# An antibody Fv against an AbrB/MazE/SpoVT family protein

An arginine on a short helix is the landmark of this site, flanked by hydrophobic residues and followed by a loop bearing two more arginines. The target is an AbrB/MazE/SpoVT family DNA-binding domain-containing protein from Methanosarcinales. All structures and binding effects here are model predictions, and experiments might show otherwise.

Target sequence: MVDNEVKDFINREDRDFRVCTSCSGPVLVPLDMARAKPSDIEIKVGDNTLFVSIVMARYTRRIHKSMLDQYMWLLENGQGCELD

Starting Fv: VH: QVQLVQSGAEVKKPGSSVKVSCKASGDTDDIFYTSWVRQAPGQGLEWMGGILPDWDHTNYAPKFQDTVTITADKSTNTVYMEMRSLRSEDTAVYYCASVDGKGGGLFAFDPWGQGTLVTVSS VL: QSALTQPASVSGSPGQSITISCTGTSSDIGGDDYVSWYQQHPGKAPKLMIFDVSKRPSGVSNRFSGSKSGNTASLTISGLQVEDEADYYCSSFVLDYDKYVFGGGTKLTVL

Structure prediction before any mutation:
Amino acid sequence: MVDNEVKDFINREDRDFRVCTSCSGPVLVPLDMARAKPSDIEIKVGDNTLFVSIVMARYTRRIHKSMLDQYMWLLENGQGCELD
Amino acid sequence: QVQLVQSGAEVKKPGSSVKVSCKASGDTDDIFYTSWVRQAPGQGLEWMGGILPDWDHTNYAPKFQDTVTITADKSTNTVYMEMRSLRSEDTAVYYCASVDGKGGGLFAFDPWGQGTLVTVSS
Amino acid sequence: QSALTQPASVSGSPGQSITISCTGTSSDIGGDDYVSWYQQHPGKAPKLMIFDVSKRPSGVSNRFSGSKSGNTASLTISGLQVEDEADYYCSSFVLDYDKYVFGGGTKLTVL
Repeated sequence: MVDNEVKDFINREDRDFRVCTSCSGPVLVPLDMARAKPSDIEIKVGDNTLFVSIVMARYTRRIHKSMLDQYMWLLENGQGCELD
Repeated sequence: QVQLVQSGAEVKKPGSSVKVSCKASGDTDDIFYTSWVRQAPGQGLEWMGGILPDWDHTNYAPKFQDTVTITADKSTNTVYMEMRSLRSEDTAVYYCASVDGKGGGLFAFDPWGQGTLVTVSS
Repeated sequence: QSALTQPASVSGSPGQSITISCTGTSSDIGGDDYVSWYQQHPGKAPKLMIFDVSKRPSGVSNRFSGSKSGNTASLTISGLQVEDEADYYCSSFVLDYDKYVFGGGTKLTVL
């Protein structure tokens, strides 16, 4: 299940995103920041696809707004560690 | 703890289908992934595929992709494996096995069901 | 359909240590740490002995240990006991292919 704020964001951006793990926890990023993997779960959001790392999916049942907030923080402050 | 109980042994003719069930009981909200693994007489373990019911995500070994369908019924905590176009070489014990969503092992199978013997003969 | 190579058999005497190898490739054993080991006695379902390369489930004796180097995982059983006589299978989940692979199995005989 995906929070409405995340769905709205993806629809406004009109591109594919991935939920993966950062050193600060789960984060929503565009695919150029973290490539999709064959094992990723695929969720349709309008005309776009949200890819969810299967490793991350073990620890949560929802794609939370906080993962979008973490992405916004990265955009403002720069990426300090690898995305997985 | 989770327990997996499978449906009973089946005898099938070549060309027919079989549907084996795997019912979970106990802490069923803790199940992340349920898989099917078969073992032909005197042979090793062969992974067939599995399902993450909470995410509507399935995966299959290429060998079984066209003949096996794995489904889940969350209301009854039951996973099904249906195999079509059975051949005599499909004679095997079919196990279900689960991955715990709250345990330490991300992709390790614990527990296993008791196994279901499927015999395919004329 | 096995992608992981195990010796067909190994043997040891009570009290000794033995090691079972499981060799794959850089895309499975060498790529991720999702390696498990299963013990299977005749007529029984497999039992998880080791997960994530080297971790033991609750209730599994510390005589069982796991490790990995490069593309080879290893299961070591110390203080070998007669009840350890069984078939042993390694497995790997391969993220890049969304698939599990099993080794062909190793028959452990305790003499």

Binder residues are marked HC (heavy chain) or LC (light chain), and unmarked residues are the target's. Numbering is sequential along each chain. The landmark is Arg58, on the helix from Ile54 to Tyr59. Each variant is compared with its parent, the best design so far.

## CDR-H2 and CDR-H3

HC Trp55, in CDR-H2, packs against Ile41, Ile43, Val52, Ala57, Arg61 and Ile63. Will HC W55N let the binder engage the target more strongly? No, predicted binding is far weaker, and no reliable pose emerges. A small, polar asparagine probably cannot replace the indole on this largely hydrophobic patch.

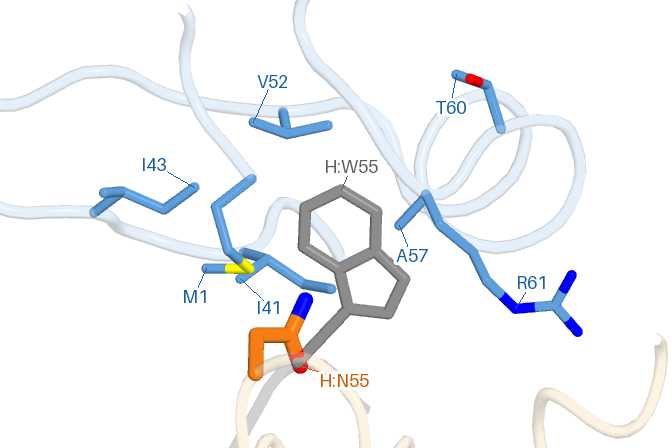
HC W55N near Ile41, Ile43, Val52 and Arg61, with the old side chain gray, the new one orange and target residues blue. In every panel, a dashed line is a polar contact in that particular model; a bond that most other predictions lack is treated as absent in the text.

HC Gly103, in CDR-H3, hydrogen-bonds to Arg58 through its backbone. What does HC G103K do to binding? It leaves predicted binding about unchanged, so the parent stays. The bond survives, as a backbone contact can with another side chain, although HC Phe32 loses its packing on Ile54.

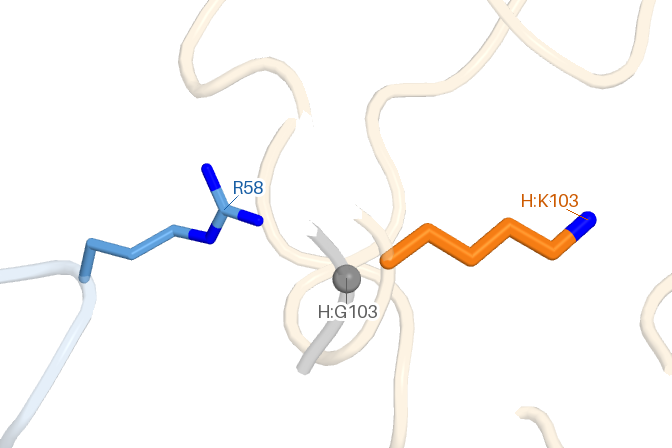
HC G103K near Arg58.

## CDR-L3 and the heavy-chain loops

LC Phe93, in CDR-L3, only grazes Ser39. Does LC F93Y cost us anything? No, it gains predicted binding and becomes the parent. The tyrosine brushes Ile54 and Arg58, and HC Trp55 adds packing on Thr60. Such light contacts do not fully explain the gain, which may reflect how the loops settle.

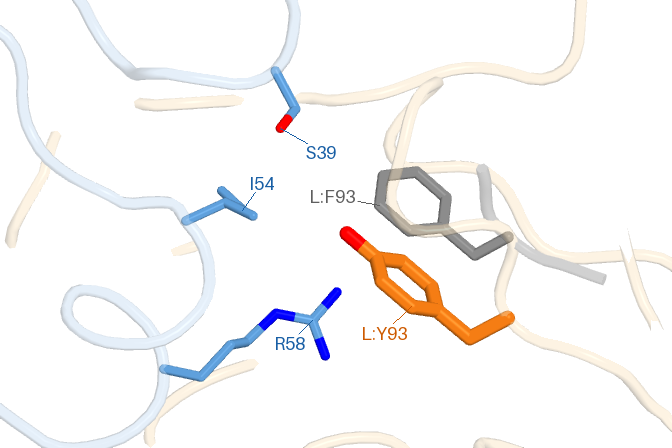
LC F93Y near Ser39, Ile54 and Arg58.

LC Leu95 packs on Val55 and makes a backbone hydrogen bond to Ser39. Does LC L95E strengthen the binder's hold? No, predicted binding gets weaker. Glutamate keeps the Ser39 bond and forms a salt bridge with Lys37, but leaves Val55, while HC Gly105 gains a backbone bond to Arg58. An exposed salt bridge may barely repay the water it displaces, though the contacts leave the decline unexplained.

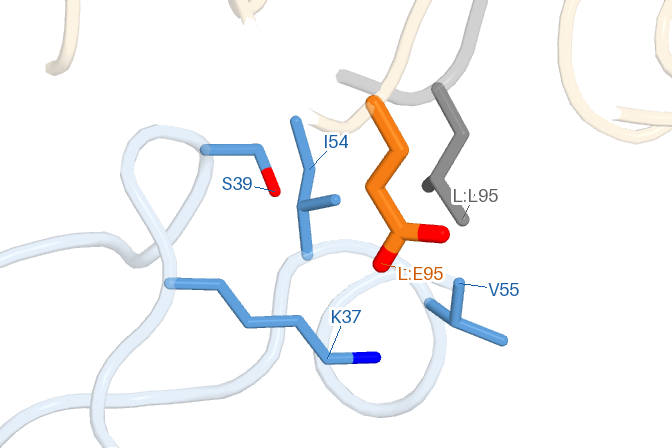
LC L95E near Lys37, Ser39, Ile54 and Val55.

In the parent, HC Ile31 grazes Arg61, HC Tyr33 packs on Arg58, and LC Asp96 skims Pro38 and Ser39. HC Trp55 fills its patch and hydrogen-bonds to the backbone of Ala57 and Thr60. Would HC I31E + HC Y33Q + HC W55P + LC D96Y mature affinity? No, predicted affinity erodes sharply, with no trustworthy pose. Losing the tryptophan is a likely cause, given HC W55N, but the other substitutions may contribute.

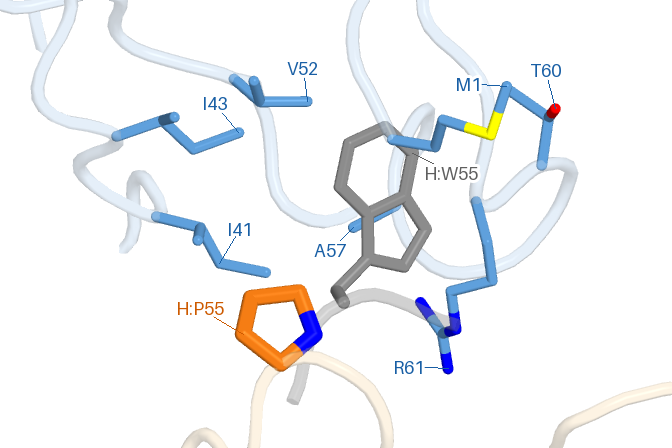
HC W55P near Ile41, Ile43, Ala57 and Thr60.

LC Tyr100 hydrogen-bonds to Arg58. Will LC Y100T make the binder engage more strongly? No, it is predicted to engage less strongly. Threonine makes no lasting target contact. It also has a hydroxyl, but presumably lacks the reach of the ring.

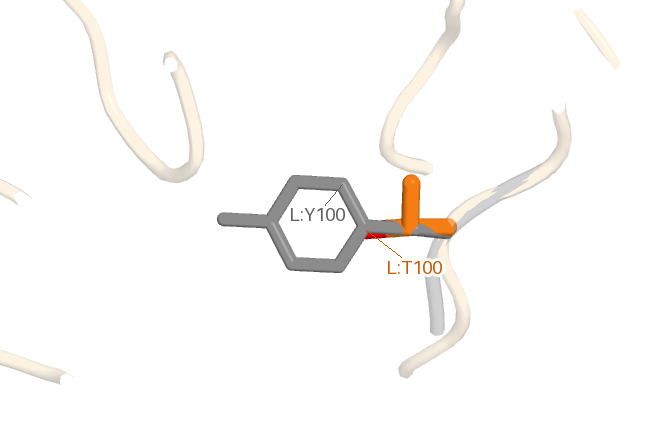
LC Y100T, with the old binder laid onto the new pose and no target residue close enough to draw.

HC His57 packs on Ile41, while HC Ile31 and HC Asn59 lightly touch Arg61 and Arg58, respectively. LC Leu95 meets Ser39 and Val55. What does HC I31L + HC H57Y + HC N59I + LC L95A do? Modelled binding is about unchanged, and the parent stays. HC Leu31 gains a backbone bond to Arg61, and HC Tyr57 packs on both Ile41 and Ile54. HC Ile59 loses contact, and LC Ala95 merely brushes Ser39 and Ile54. Gains and losses may cancel.

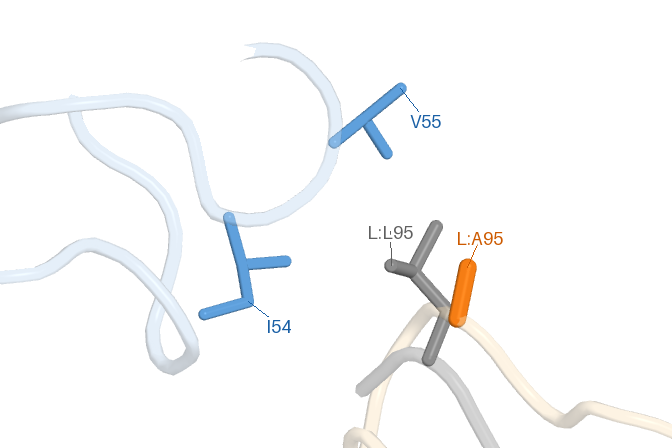
LC L95A near Ile54 and Val55.

Does LC L95G, removing the side chain that rests on Val55, cost us anything? No, predicted binding holds, though the variant is not adopted. Glycine keeps the backbone bond to Ser39, suggesting that the leucine's packing is dispensable.

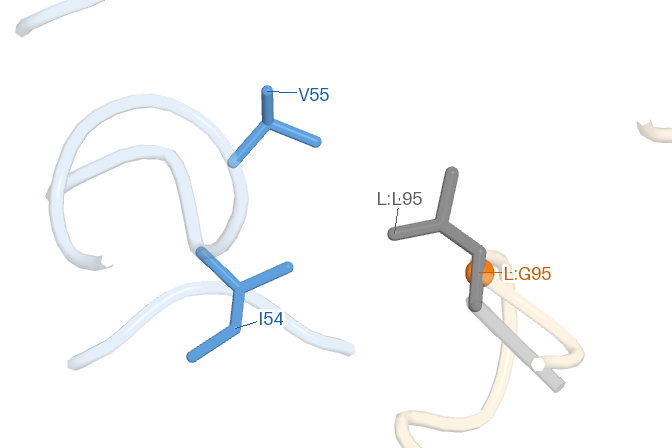
LC L95G near Ile54 and Val55.

## Along the Arg58 helix

HC Leu52, in CDR-H2, now sits lightly against Ile41, Ile54, Ala57 and Arg58. Does HC L52I strengthen the hold? No, computed binding gets weaker. Isoleucine packs on Ile54 and HC Gly105 gains a backbone bond to Arg58, but HC Trp55 loses Val52 and LC Leu95 loses Val55. Branching nearer the backbone may shift how the target sits.

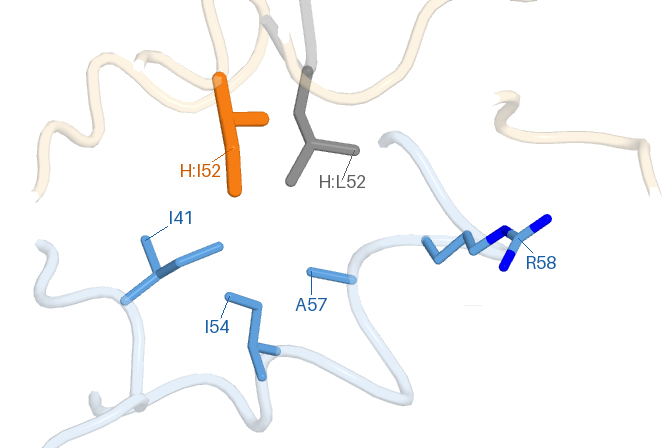
HC L52I near Ile41, Ile54, Ala57 and Arg58.

HC Phe32 lies along Arg58 through Arg61, and HC Phe107 packs on Val55 and Arg58. LC Asp96 skims Pro38 and Ser39, and LC Tyr100 bonds to Arg58. Would HC F32E + HC F107G + LC D96S + LC Y100S mature affinity? No, predicted affinity erodes. HC Glu32 packs only on Arg58, the other three lose steady contact, and LC Leu95 drops its Ser39 bond. Removing three rings around Arg58 probably hurts, although their shares cannot be separated.

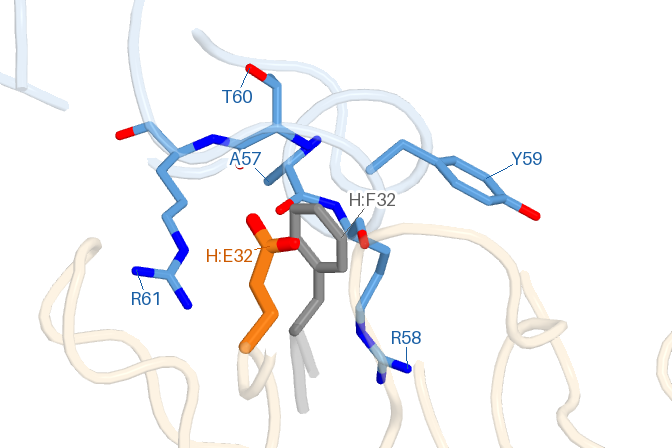
HC F32E near Ala57, Arg58, Tyr59, Thr60 and Arg61.

Will HC F32V, replacing the CDR-H1 ring that spans Arg58 through Arg61, let the binder engage more strongly? Yes, predicted binding is stronger, and this becomes the parent. Valine only grazes Arg58, so the contacts do not explain the gain. A broader footprint need not mean a better design.

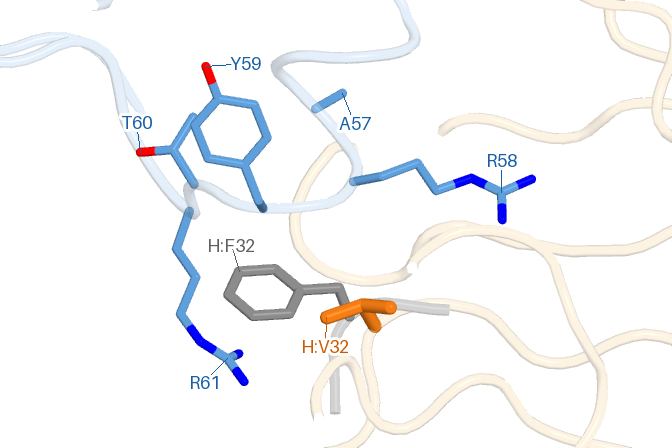
HC F32V near Ala57, Arg58, Tyr59, Thr60 and Arg61.

HC Tyr33 packs on Arg58, HC Leu52 skims the helix and Ile41, LC Leu95 meets Ser39 and Val55, and LC Asp98 rests on Ile54. What does HC Y33T + HC L52F + LC L95M + LC D98Y do? It greatly impairs predicted binding. HC Phe52 packs on Ile54, Ala57 and Arg58, LC Tyr98 on Ser39 and Ile54, and HC Val32 on Arg58. However, HC Thr33 scarcely reaches Arg58, LC Met95 keeps only Val55, HC Phe107 loses Val55, and LC Tyr100 loses its Arg58 bond. The added bulk may displace useful contacts.

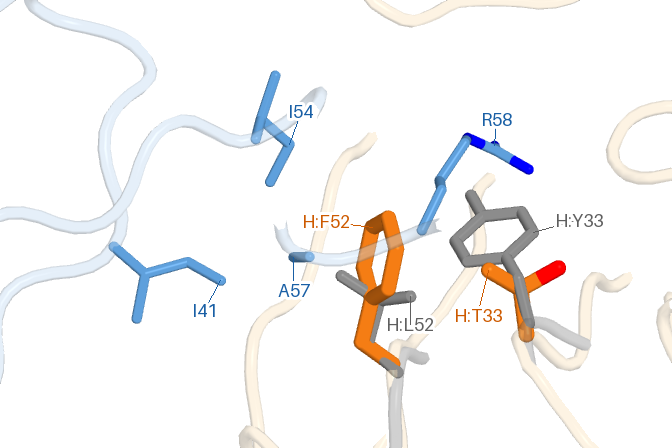
HC L52F + HC Y33T near Ile41, Ile54, Ala57 and Arg58.

## The helix and its flanking loops

LC Leu95 still contacts Ser39 and Val55. Does LC L95E cost anything in the parent carrying HC Val32? No, predicted binding holds this time, and the parent stays. Glutamate keeps both contacts and pairs with Lys37, but lies near the like-charged Asp84, which may offset the attraction. The substitution's effect appears to depend on its background.

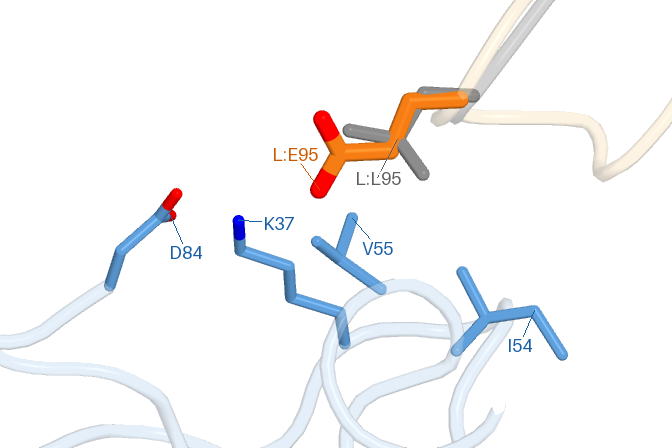
LC L95E near Lys37, Ile54, Val55 and Asp84.

HC Tyr33 packs on Arg58 and HC Leu52 skims the helix, while LC Ile29 and LC Gly31, in CDR-L1, make no steady contact. Does HC Y33W + HC L52I + LC I29V + LC G31R strengthen the hold? No, predicted binding is much weaker. HC Trp33 stays on Arg58, HC Ile52 packs on Ile54, and CDR-L1 remains out of contact. LC Asp96 gains a backbone bond with Ser39, but LC Tyr100 loses its Arg58 bond. That loss and HC L52I each accompanied earlier declines, so both are suspects.

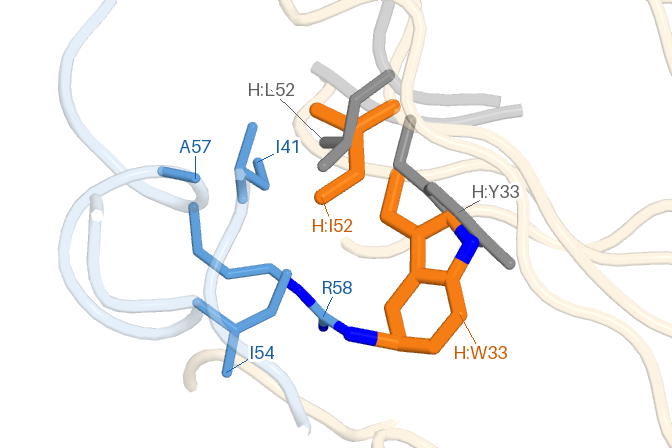
HC L52I + HC Y33W near Ile41, Ile54, Ala57 and Arg58.

HC Ile31 grazes Arg61, HC Val32 grazes Arg58, HC Gly101 has no steady contact, and LC Leu95 meets Ser39 and Val55. Would HC I31H + HC V32F + HC G101N + LC L95E mature affinity? Yes, predicted affinity improves, and the variant is adopted. HC His31 still only brushes Arg61, the restored HC Phe32 spans Arg58 through Arg61, and HC Asn101 hydrogen-bonds to the Arg58 backbone. LC Glu95 adds the Lys37 salt bridge while keeping Ser39 and Val55. HC Thr28 gains a backbone bond to Arg61, and HC Leu52 packs on Ala57 and Arg58. The new polar contacts may help, but no single substitution can be credited.

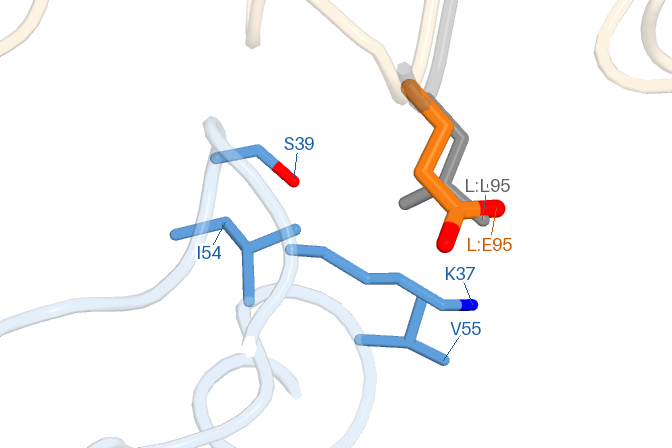
LC L95E near Lys37, Ser39, Ile54 and Val55.

## What the target wants

The best design carries HC I31H + HC G101N + LC F93Y + LC L95E. It has a confidently modelled interface and is predicted to bind far better than the start.

Final Fv: VH: QVQLVQSGAEVKKPGSSVKVSCKASGDTDDHFYTSWVRQAPGQGLEWMGGILPDWDHTNYAPKFQDTVTITADKSTNTVYMEMRSLRSEDTAVYYCASVDNKGGGLFAFDPWGQGTLVTVSS VL: QSALTQPASVSGSPGQSITISCTGTSSDIGGDDYVSWYQQHPGKAPKLMIFDVSKRPSGVSNRFSGSKSGNTASLTISGLQVEDEADYYCSSYVEDYDKYVFGGGTKLTVL

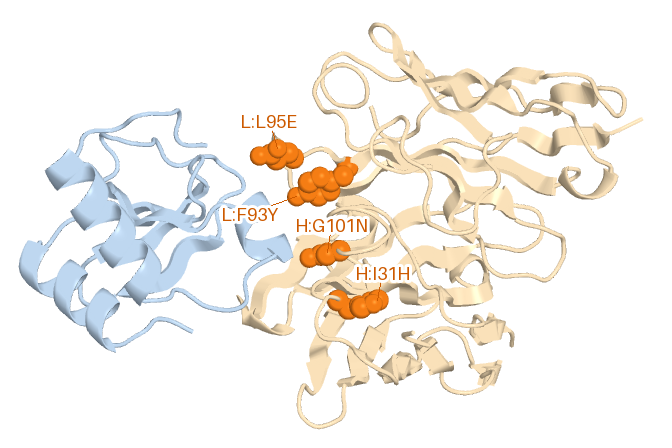
The whole final complex, with the target pale blue, the binder pale orange and side chains that differ from the start as orange spheres.

The predictions favor tryptophan at HC 55, covering the patch formed by Ile41, Ile43, Val52 and Ile63, with leucine at HC 52 beside it. Around Arg58 they favor the packing of HC Tyr33, HC Leu106 and HC Phe107, a hydrogen bond from LC Tyr100, and tyrosine nearby at LC 93. HC Asp54 complements Arg61 with a salt bridge, and HC Asn101 bonds to the Arg58 backbone, though neither is tested alone.

HC 32 and LC 95 are more permissive and depend on context. Valine and phenylalanine each appear in improved designs at HC 32, and glutamate at LC 95 brings no predicted gain by itself. The predictions argue against replacing HC Trp55, branching HC 52 near the backbone, and shortening or displacing LC Tyr100.